Designing a minibinder against L-rhamnose mutarotase

The surface this binder covers is a stretch of β-sheet, bordered by helices and loops, on L-rhamnose mutarotase from Bacillales. The binder is an 80-residue protein with three helices.

Target sequence: MSTTRTIGFKIAKLYPDQVKHYEQLHNEIPELNKKYMQEAGIISLRIFRDGVGLFMVVEADSMFEAPERFVDPVVEERWQQLTGACFSEMWVDANEIYAFTRRED

Starting binder sequence: NEMFEILEAIERRLSTPLTYYELFGIFFRLEGLKKRVKIEFPEGSEEGTRLLRMISGLMNVAQWKIERAERRMRRRERQQ

Nothing here rests on binding measurements, as every structure and outcome is computed. Each trial makes replacements in the incumbent, the best binder so far, and is compared with it.

1. Phe24→Met changes a helix 2 residue lying against target Lys10, Met56 and Trp91, and Arg76→Glu changes a helix 3 residue grazing target Gln80 and Gln81. Does the pair weaken or strengthen the predicted grip? It weakens it greatly, and the starting design stays. The variant cannot be placed reliably on the target. Flexible methionine may fill the site less well than a flat ring, but the charge reversal could also contribute.

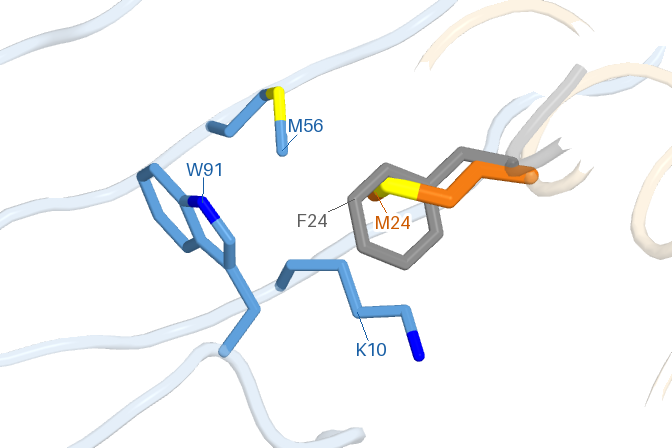
Phe24→Met beside target Lys10, Met56 and Trp91, with the old side chain gray, the new one orange and target residues blue. Here and below, any dashes link polar atoms that lie close in one sampled model; only those that persist from model to model count as bonds in the text.

2. Binder Phe28, in helix 2, covers target Gly8, Phe9, Lys10 and Val58, while Glu70, in helix 3, rests on target Met90. Will Phe28→Asn with Glu70→Met let the binder engage more strongly? No, far less strongly by prediction, and both are dropped. No dependable bound arrangement emerges. Glycine leaves room on a sheet for a broad side chain, which small, polar asparagine probably cannot fill, though the two replacements are not separated.

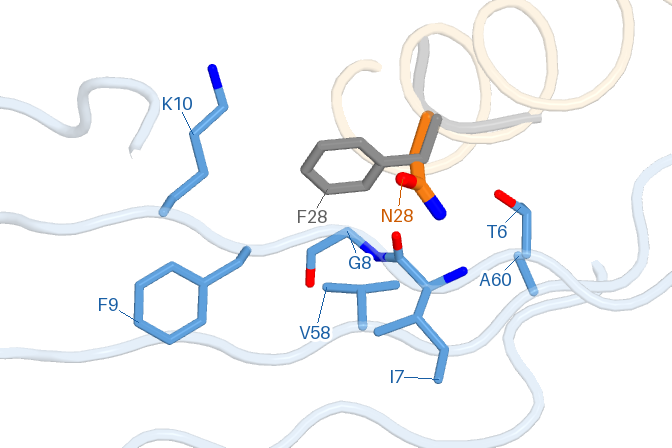
Phe28→Asn, overlaid on the incumbent's pose, with target Thr6 through Lys10, Val58 and Ala60.

3. Gly32, in binder helix 2, only skims target Thr6 and Ser62, and Glu77, in helix 3, hydrogen-bonds to target Tyr15. If Gly32→Ile and Glu77→Asp went in, would the modelled complex be more or less stable? Less stable, so the incumbent stands. Ile32 settles against target Thr6 and Ser62, while the shorter Asp77 holds no lasting contact. Added bulk may crowd position 32, but either replacement could be responsible.

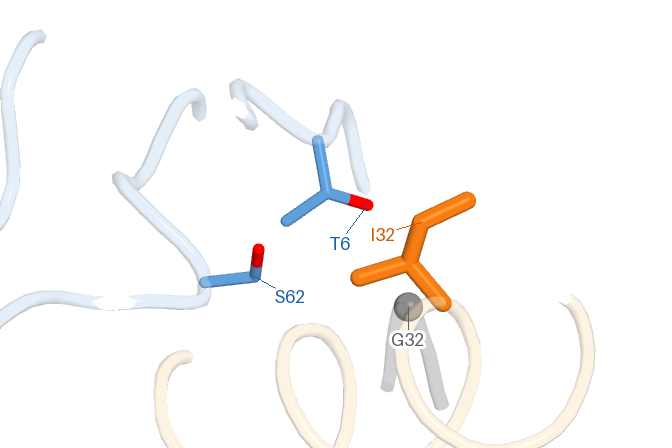
Gly32→Ile with target Thr6 and Ser62.

4. Gln79, near the end of binder helix 3, has no regular partner on the target. Does Gln79→Arg weaken or strengthen the grip? Neither, the predicted grip is essentially unchanged, and the replacement is not kept. Arginine finds no partner either, which probably explains why its charge matters so little.

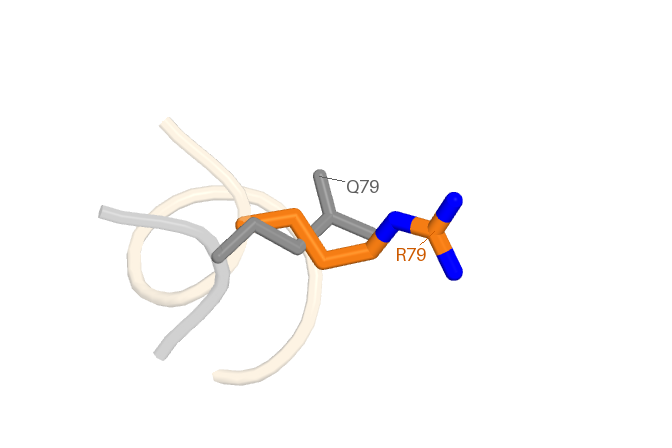
Gln79→Arg, with no target residue near enough to be drawn.

5. Binder Ile6, in helix 1, touches target Met63 and Glu65, and Met73, in helix 3, lies among target Gln80, Gly84 and Met90. Will Ile6→His with Met73→Tyr make the computed engagement stronger? No, weaker, and neither is retained. His6 keeps target Met63 and hydrogen-bonds to the backbone of target Ser62, while binder Arg29 loses its own bond to that backbone. Tyr73 meets target Gln80 and Gln81 but leaves Gly84 and Met90. Either rearrangement could account for the loss.

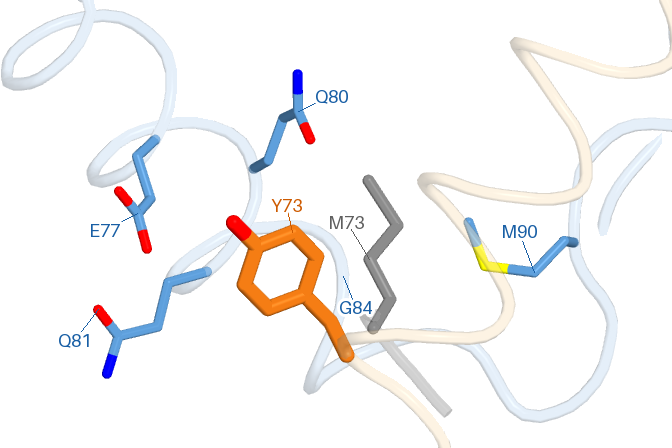
Met73→Tyr with target Glu77, Gln80, Gln81, Gly84 and Met90.

6. Met73→Tyr again changes the residue against target Gln80, Gly84 and Met90, now with Glu77→Met at the partner of target Tyr15. Would this complex be more or less stable? Less stable in the prediction, so it is set aside. Tyr73 hydrogen-bonds to the target's Glu77 and touches its Gln80, Gln81 and Gly84, while binder Met77 makes no persistent contact. Both tyrosine variants give up this position's contact with target Met90, which suggests that pliable methionine fits better, although neither tests tyrosine alone.

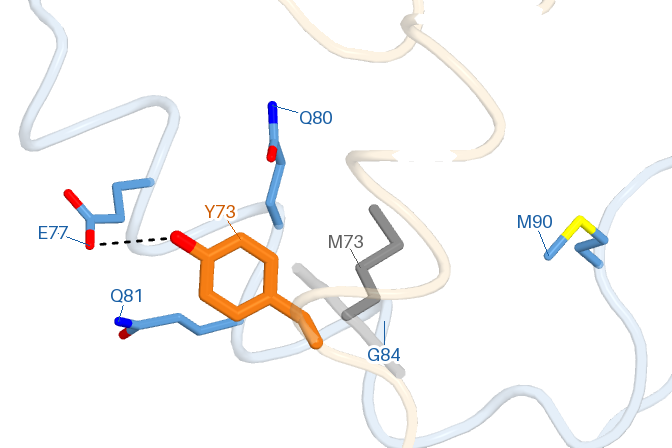
Met73→Tyr among target Glu77, Gln80, Gln81, Gly84 and Met90.

7. In binder helix 2, Glu22 touches target Ala40 and forms a salt bridge with target Arg69, and Leu33 leans on target Ser62. Do Glu22→Phe and Leu33→Ser loosen or tighten the expected grip? They loosen it sharply, leaving the incumbent in place. With no trustworthy placement, there are no new contacts to read. A rigid ring may be too bulky at position 22, and serine offers much less packing surface than leucine.

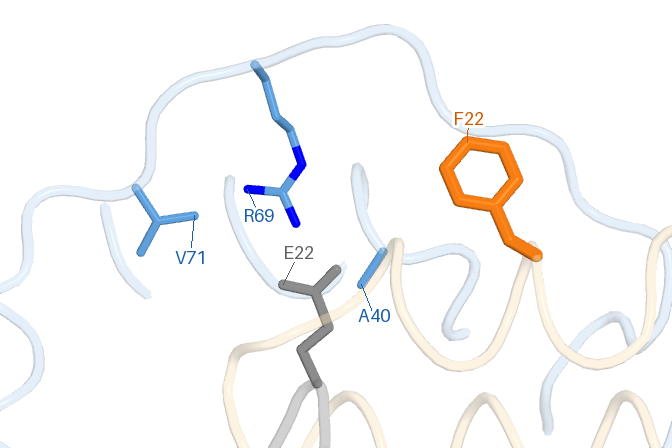
Glu22→Phe, overlaid on the incumbent's pose, with target Ala40, Arg69 and Val71.

8. Phe28→Met changes the ring over target Gly8, Phe9, Lys10 and Val58, and Glu77→Ile changes the partner of target Tyr15. Will they let the binder engage more strongly? No, less strongly in the model, and both are discarded. Met28 keeps target Gly8 and Val58 but trades Phe9 and Lys10 for Thr6, Ile7 and Glu59. Ile77 rests on target Gly84 and Ala85. The sheet plausibly prefers a flat aromatic face to a thin chain, though isoleucine may share the cost.

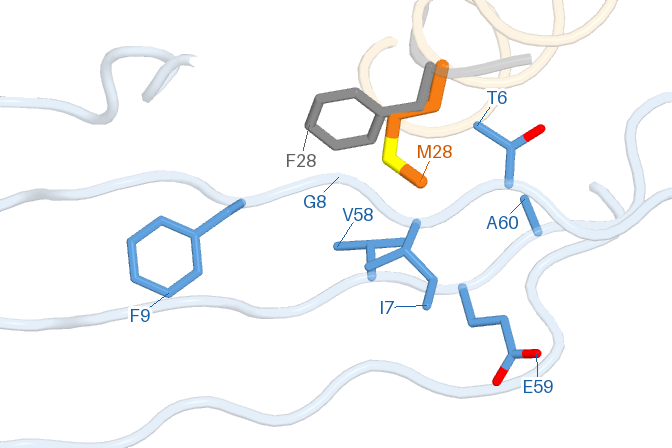
Phe28→Met with target Thr6 through Phe9 and Val58 through Ala60.

9. Consider the same binder residues, Phe28 on the target's sheet and Glu77 bonded to target Tyr15. If Phe28→Tyr and Glu77→Ala went in, would the predicted complex be more or less stable? More stable, and this becomes the incumbent. Tyr28 stays on target Gly8, Lys10 and Val58 and adds a hydrogen bond to target Asp93. Ala77 touches target Ala85, and binder Arg72 gains a salt bridge with target Glu77. Keeping the ring while adding a hydroxyl is a likely benefit, but the credit belongs to the pair. The bond to target Tyr15 appears dispensable.

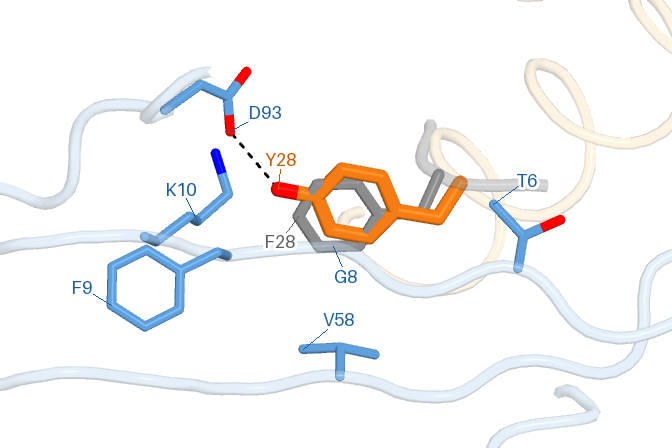
Phe28→Tyr with target Thr6, Gly8, Phe9, Lys10, Val58 and Asp93.

10. Glu2, in binder helix 1, touches target Met63 near the similarly charged target Glu65, and binder Phe24 sits against target Lys10, Met56 and Trp91. Do Glu2→Asn and Phe24→Tyr weaken or strengthen the computed grip? They weaken it greatly and are not kept. Asn2 loses hold of the target, Tyr24 loses target Trp91, and binder Tyr28 loses target Lys10 and Asp93. Binder Arg13 gains hydrogen bonds to the target's backbone, without rescuing the design. A hydroxyl at position 24 may suit this largely nonpolar site poorly and disturb the neighboring ring.

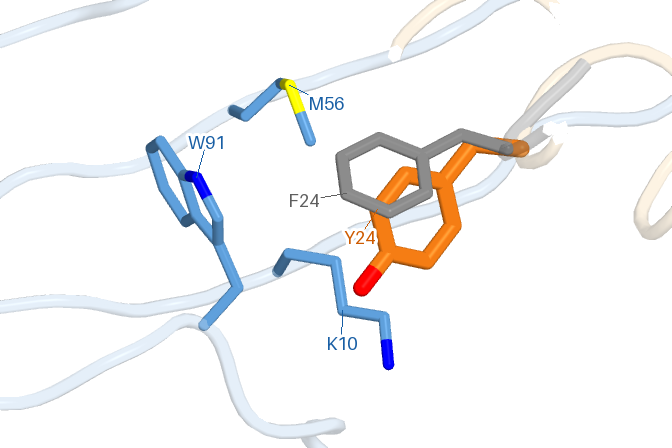
Phe24→Tyr with target Lys10, Met56 and Trp91.

11. Binder Glu2 still lies on target Met63, close to target Glu65. Will Glu2→Lys alone let the binder engage more strongly? Yes, more strongly by prediction, and it is carried forward. Lys2 forms a salt bridge with target Glu65, although it and binder Arg36 no longer pack against target Met63. The gain belongs to this single replacement, most likely because repulsion becomes attraction.

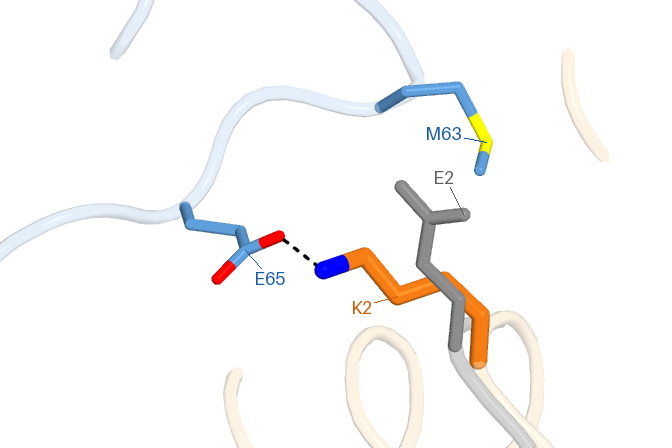
Glu2→Lys with target Met63 and Glu65.

12. Binder Tyr28 covers target Gly8, Lys10 and Val58 and bonds to target Asp93, while Arg36, further along helix 2, brushes target Thr4 and Met63. With Tyr28→Asn and Arg36→Leu, would the modelled complex be more or less stable? Far less stable, so the incumbent remains. Asn28 makes only a hydrogen bond to the backbone of target Val58, and Leu36 stays at the margin. Both variants carrying Asn28 fare very poorly, suggesting that a polar bond cannot substitute for the ring's coverage.

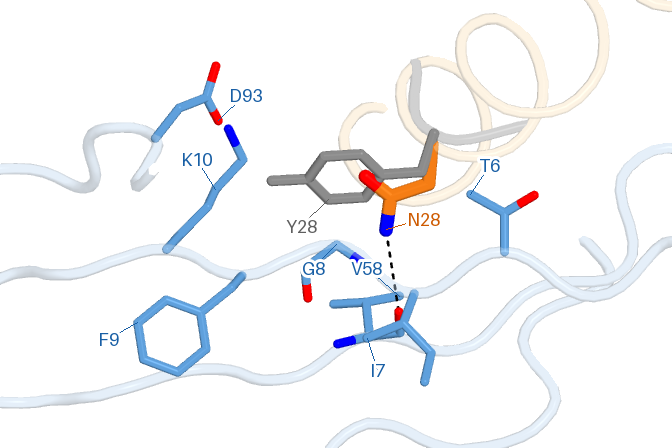
Tyr28→Asn with target Thr6 through Lys10, Val58 and Asp93.

13. Binder Leu33 rests on target Ser62, and binder Arg76 now lies against target Glu77 in a salt bridge. Do Leu33→Phe and Arg76→Ala weaken or strengthen the predicted grip? They weaken it, and neither stays. Phe33 reaches target Met63 as well as Ser62, while Ala76 merely grazes target Gln81. The lost charge pair may outweigh the added packing, or the ring itself may fit awkwardly.

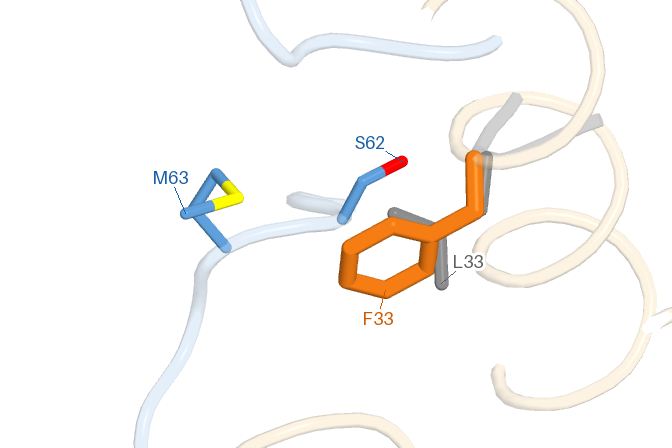
Leu33→Phe with target Ser62 and Met63.

14. Pro17, in a binder loop, lightly touches target Val71. Arg29, in binder helix 2, lies along target Ala60, Asp61, Ser62 and Phe64, hydrogen-bonding to the backbone of Asp61 and Phe64. Will Pro17→Trp with Arg29→Trp give stronger engagement? No, it is predicted to be far weaker, and both are rejected. Trp17 meets target Val71, Pro73 and Glu77. Trp29 stays against the target loop, but its hydrogen bonds go to target Thr4 and Thr6, and binder Tyr28, Leu33 and Ala77 all lose packing. Tryptophan probably cannot reproduce arginine's spread of hydrogen-bond donors, and the binder seems to shift.

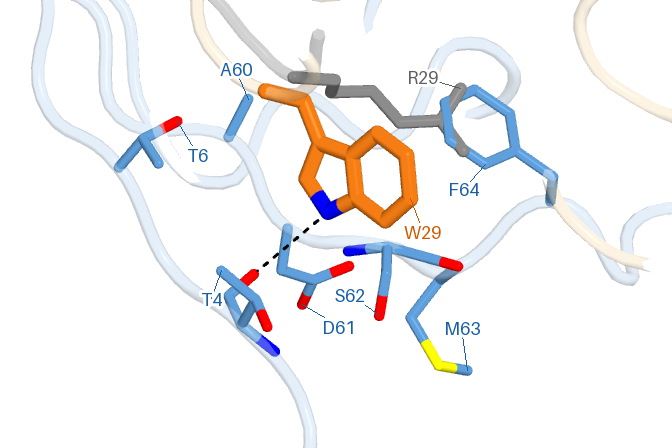
Arg29→Trp with target Thr4, Thr6 and Ala60 through Phe64.

15. Binder Glu22 touches target Ala40 and pairs with target Arg69, while Arg74, in helix 3, lies on target Met90. If Glu22→Leu and Arg74→Lys went in, would the computed complex be more or less stable? Less stable, and the incumbent holds. Leu22 packs against target Tyr36, Met37 and Ala40 without the salt bridge, and Lys74 scarcely reaches target Met90. Either loss may matter, despite a new salt bridge between binder Arg12 and target Glu68.

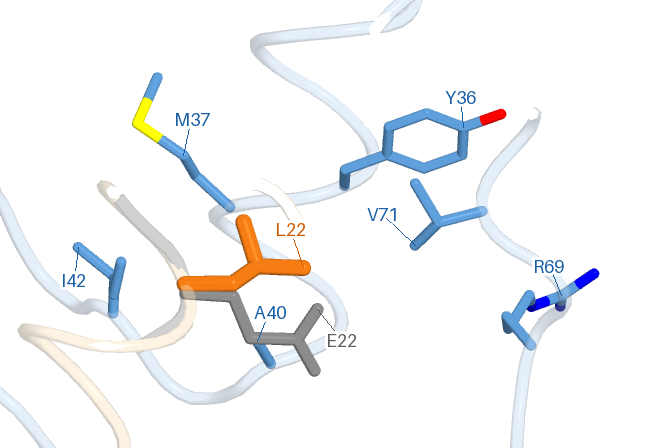
Glu22→Leu with target Tyr36, Met37, Ala40, Ile42, Arg69 and Val71.

16. Binder Glu70 sits on target Met90, and binder Gln79 still has no regular partner. Do Glu70→Leu and Gln79→Arg weaken or strengthen the expected grip? They strengthen it, and both enter the incumbent. Leu70 keeps target Met90, and Arg79 stays free. Binder Arg13 gains a hydrogen bond to the backbone of target Tyr36, and binder Thr16 and Pro17 settle on target Val71. Some contacts go, including the salt bridge from binder Glu22 to target Arg69. Since Gln79→Arg alone is neutral in trial 4, the likelier cause is leucine, a better match than a carboxylate for nonpolar methionine.

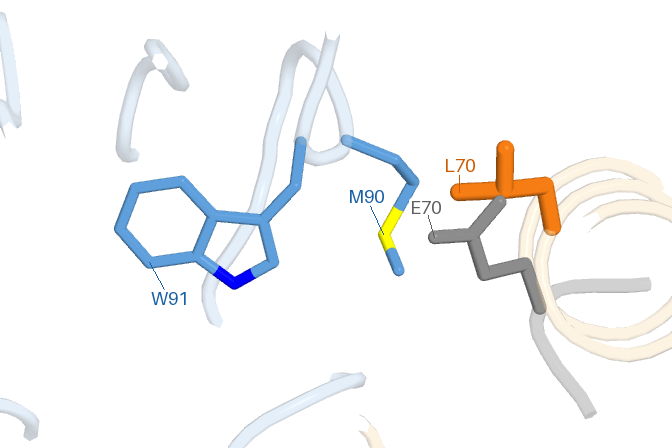
Glu70→Leu with target Met90 and Trp91.

17. Ile39, in binder helix 2, makes no lasting contact with the target, and binder Leu70 lies on target Met90. Will Ile39→Glu with Leu70→Glu let the binder engage more strongly? No, less strongly by prediction, so neither is adopted. Glu70 still touches target Met90 and Glu39 finds no partner, but the contacts just gained by binder Arg13, Thr16 and Pro17 disappear as some older ones return. This supports a preference for leucine at position 70, although Glu39 could also unsettle the binder's own fold.

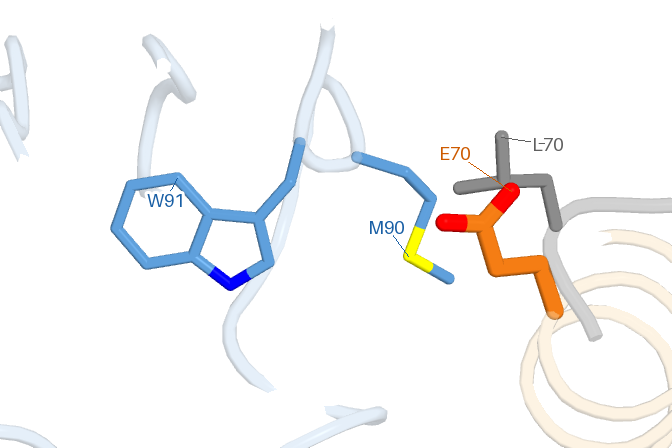
Leu70→Glu with target Met90 and Trp91.

The best design overall comes from trial 16 and carries Glu2→Lys, Phe28→Tyr, Glu70→Leu, Glu77→Ala and Gln79→Arg. It is predicted to be far better than the start, and its interface is modelled with confidence.

Final binder sequence: NKMFEILEAIERRLSTPLTYYELFGIFYRLEGLKKRVKIEFPEGSEEGTRLLRMISGLMNVAQWKIERALRRMRRRARRQ

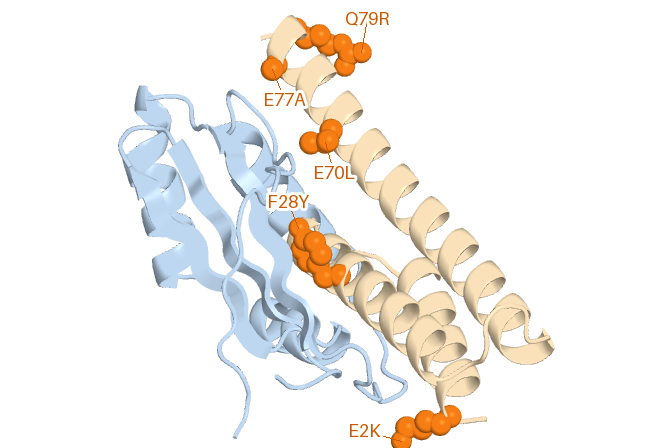
The whole final complex, with the target pale blue, the binder pale orange and the side chains that differ from the start as orange spheres.

The predictions favor a binder whose helix 2 lays aromatic rings on the target's sheet: phenylalanine at position 24, against target Lys10, Met56 and Trp91, and tyrosine at 28, over target Gly8 and Val58. The tyrosine's polar partner is uncertain, since the final model bonds it to the backbone of target Phe9 instead of to Asp93. Arginine is favored at 29, where it bonds to the backbone of the target loop, with leucine nearby at 33. Binder Tyr20 and Tyr21 also make broad contact, though no trial tests them. Glutamate fares best of the residues tried at 22, but its salt bridge is absent from the final model and the contacts do not explain the preference.

Around this core, the predictions favor a positive charge at binder position 2, facing target Glu65, nonpolar Leu70 and Met73 against target Met90, and a small residue at 77. They disfavor designs that remove either central ring, add a hydroxyl at 24, or put bulky aromatics at 22, 29 or 73. Most of these lessons come from paired replacements, so the charge preference at position 2 is the most directly supported.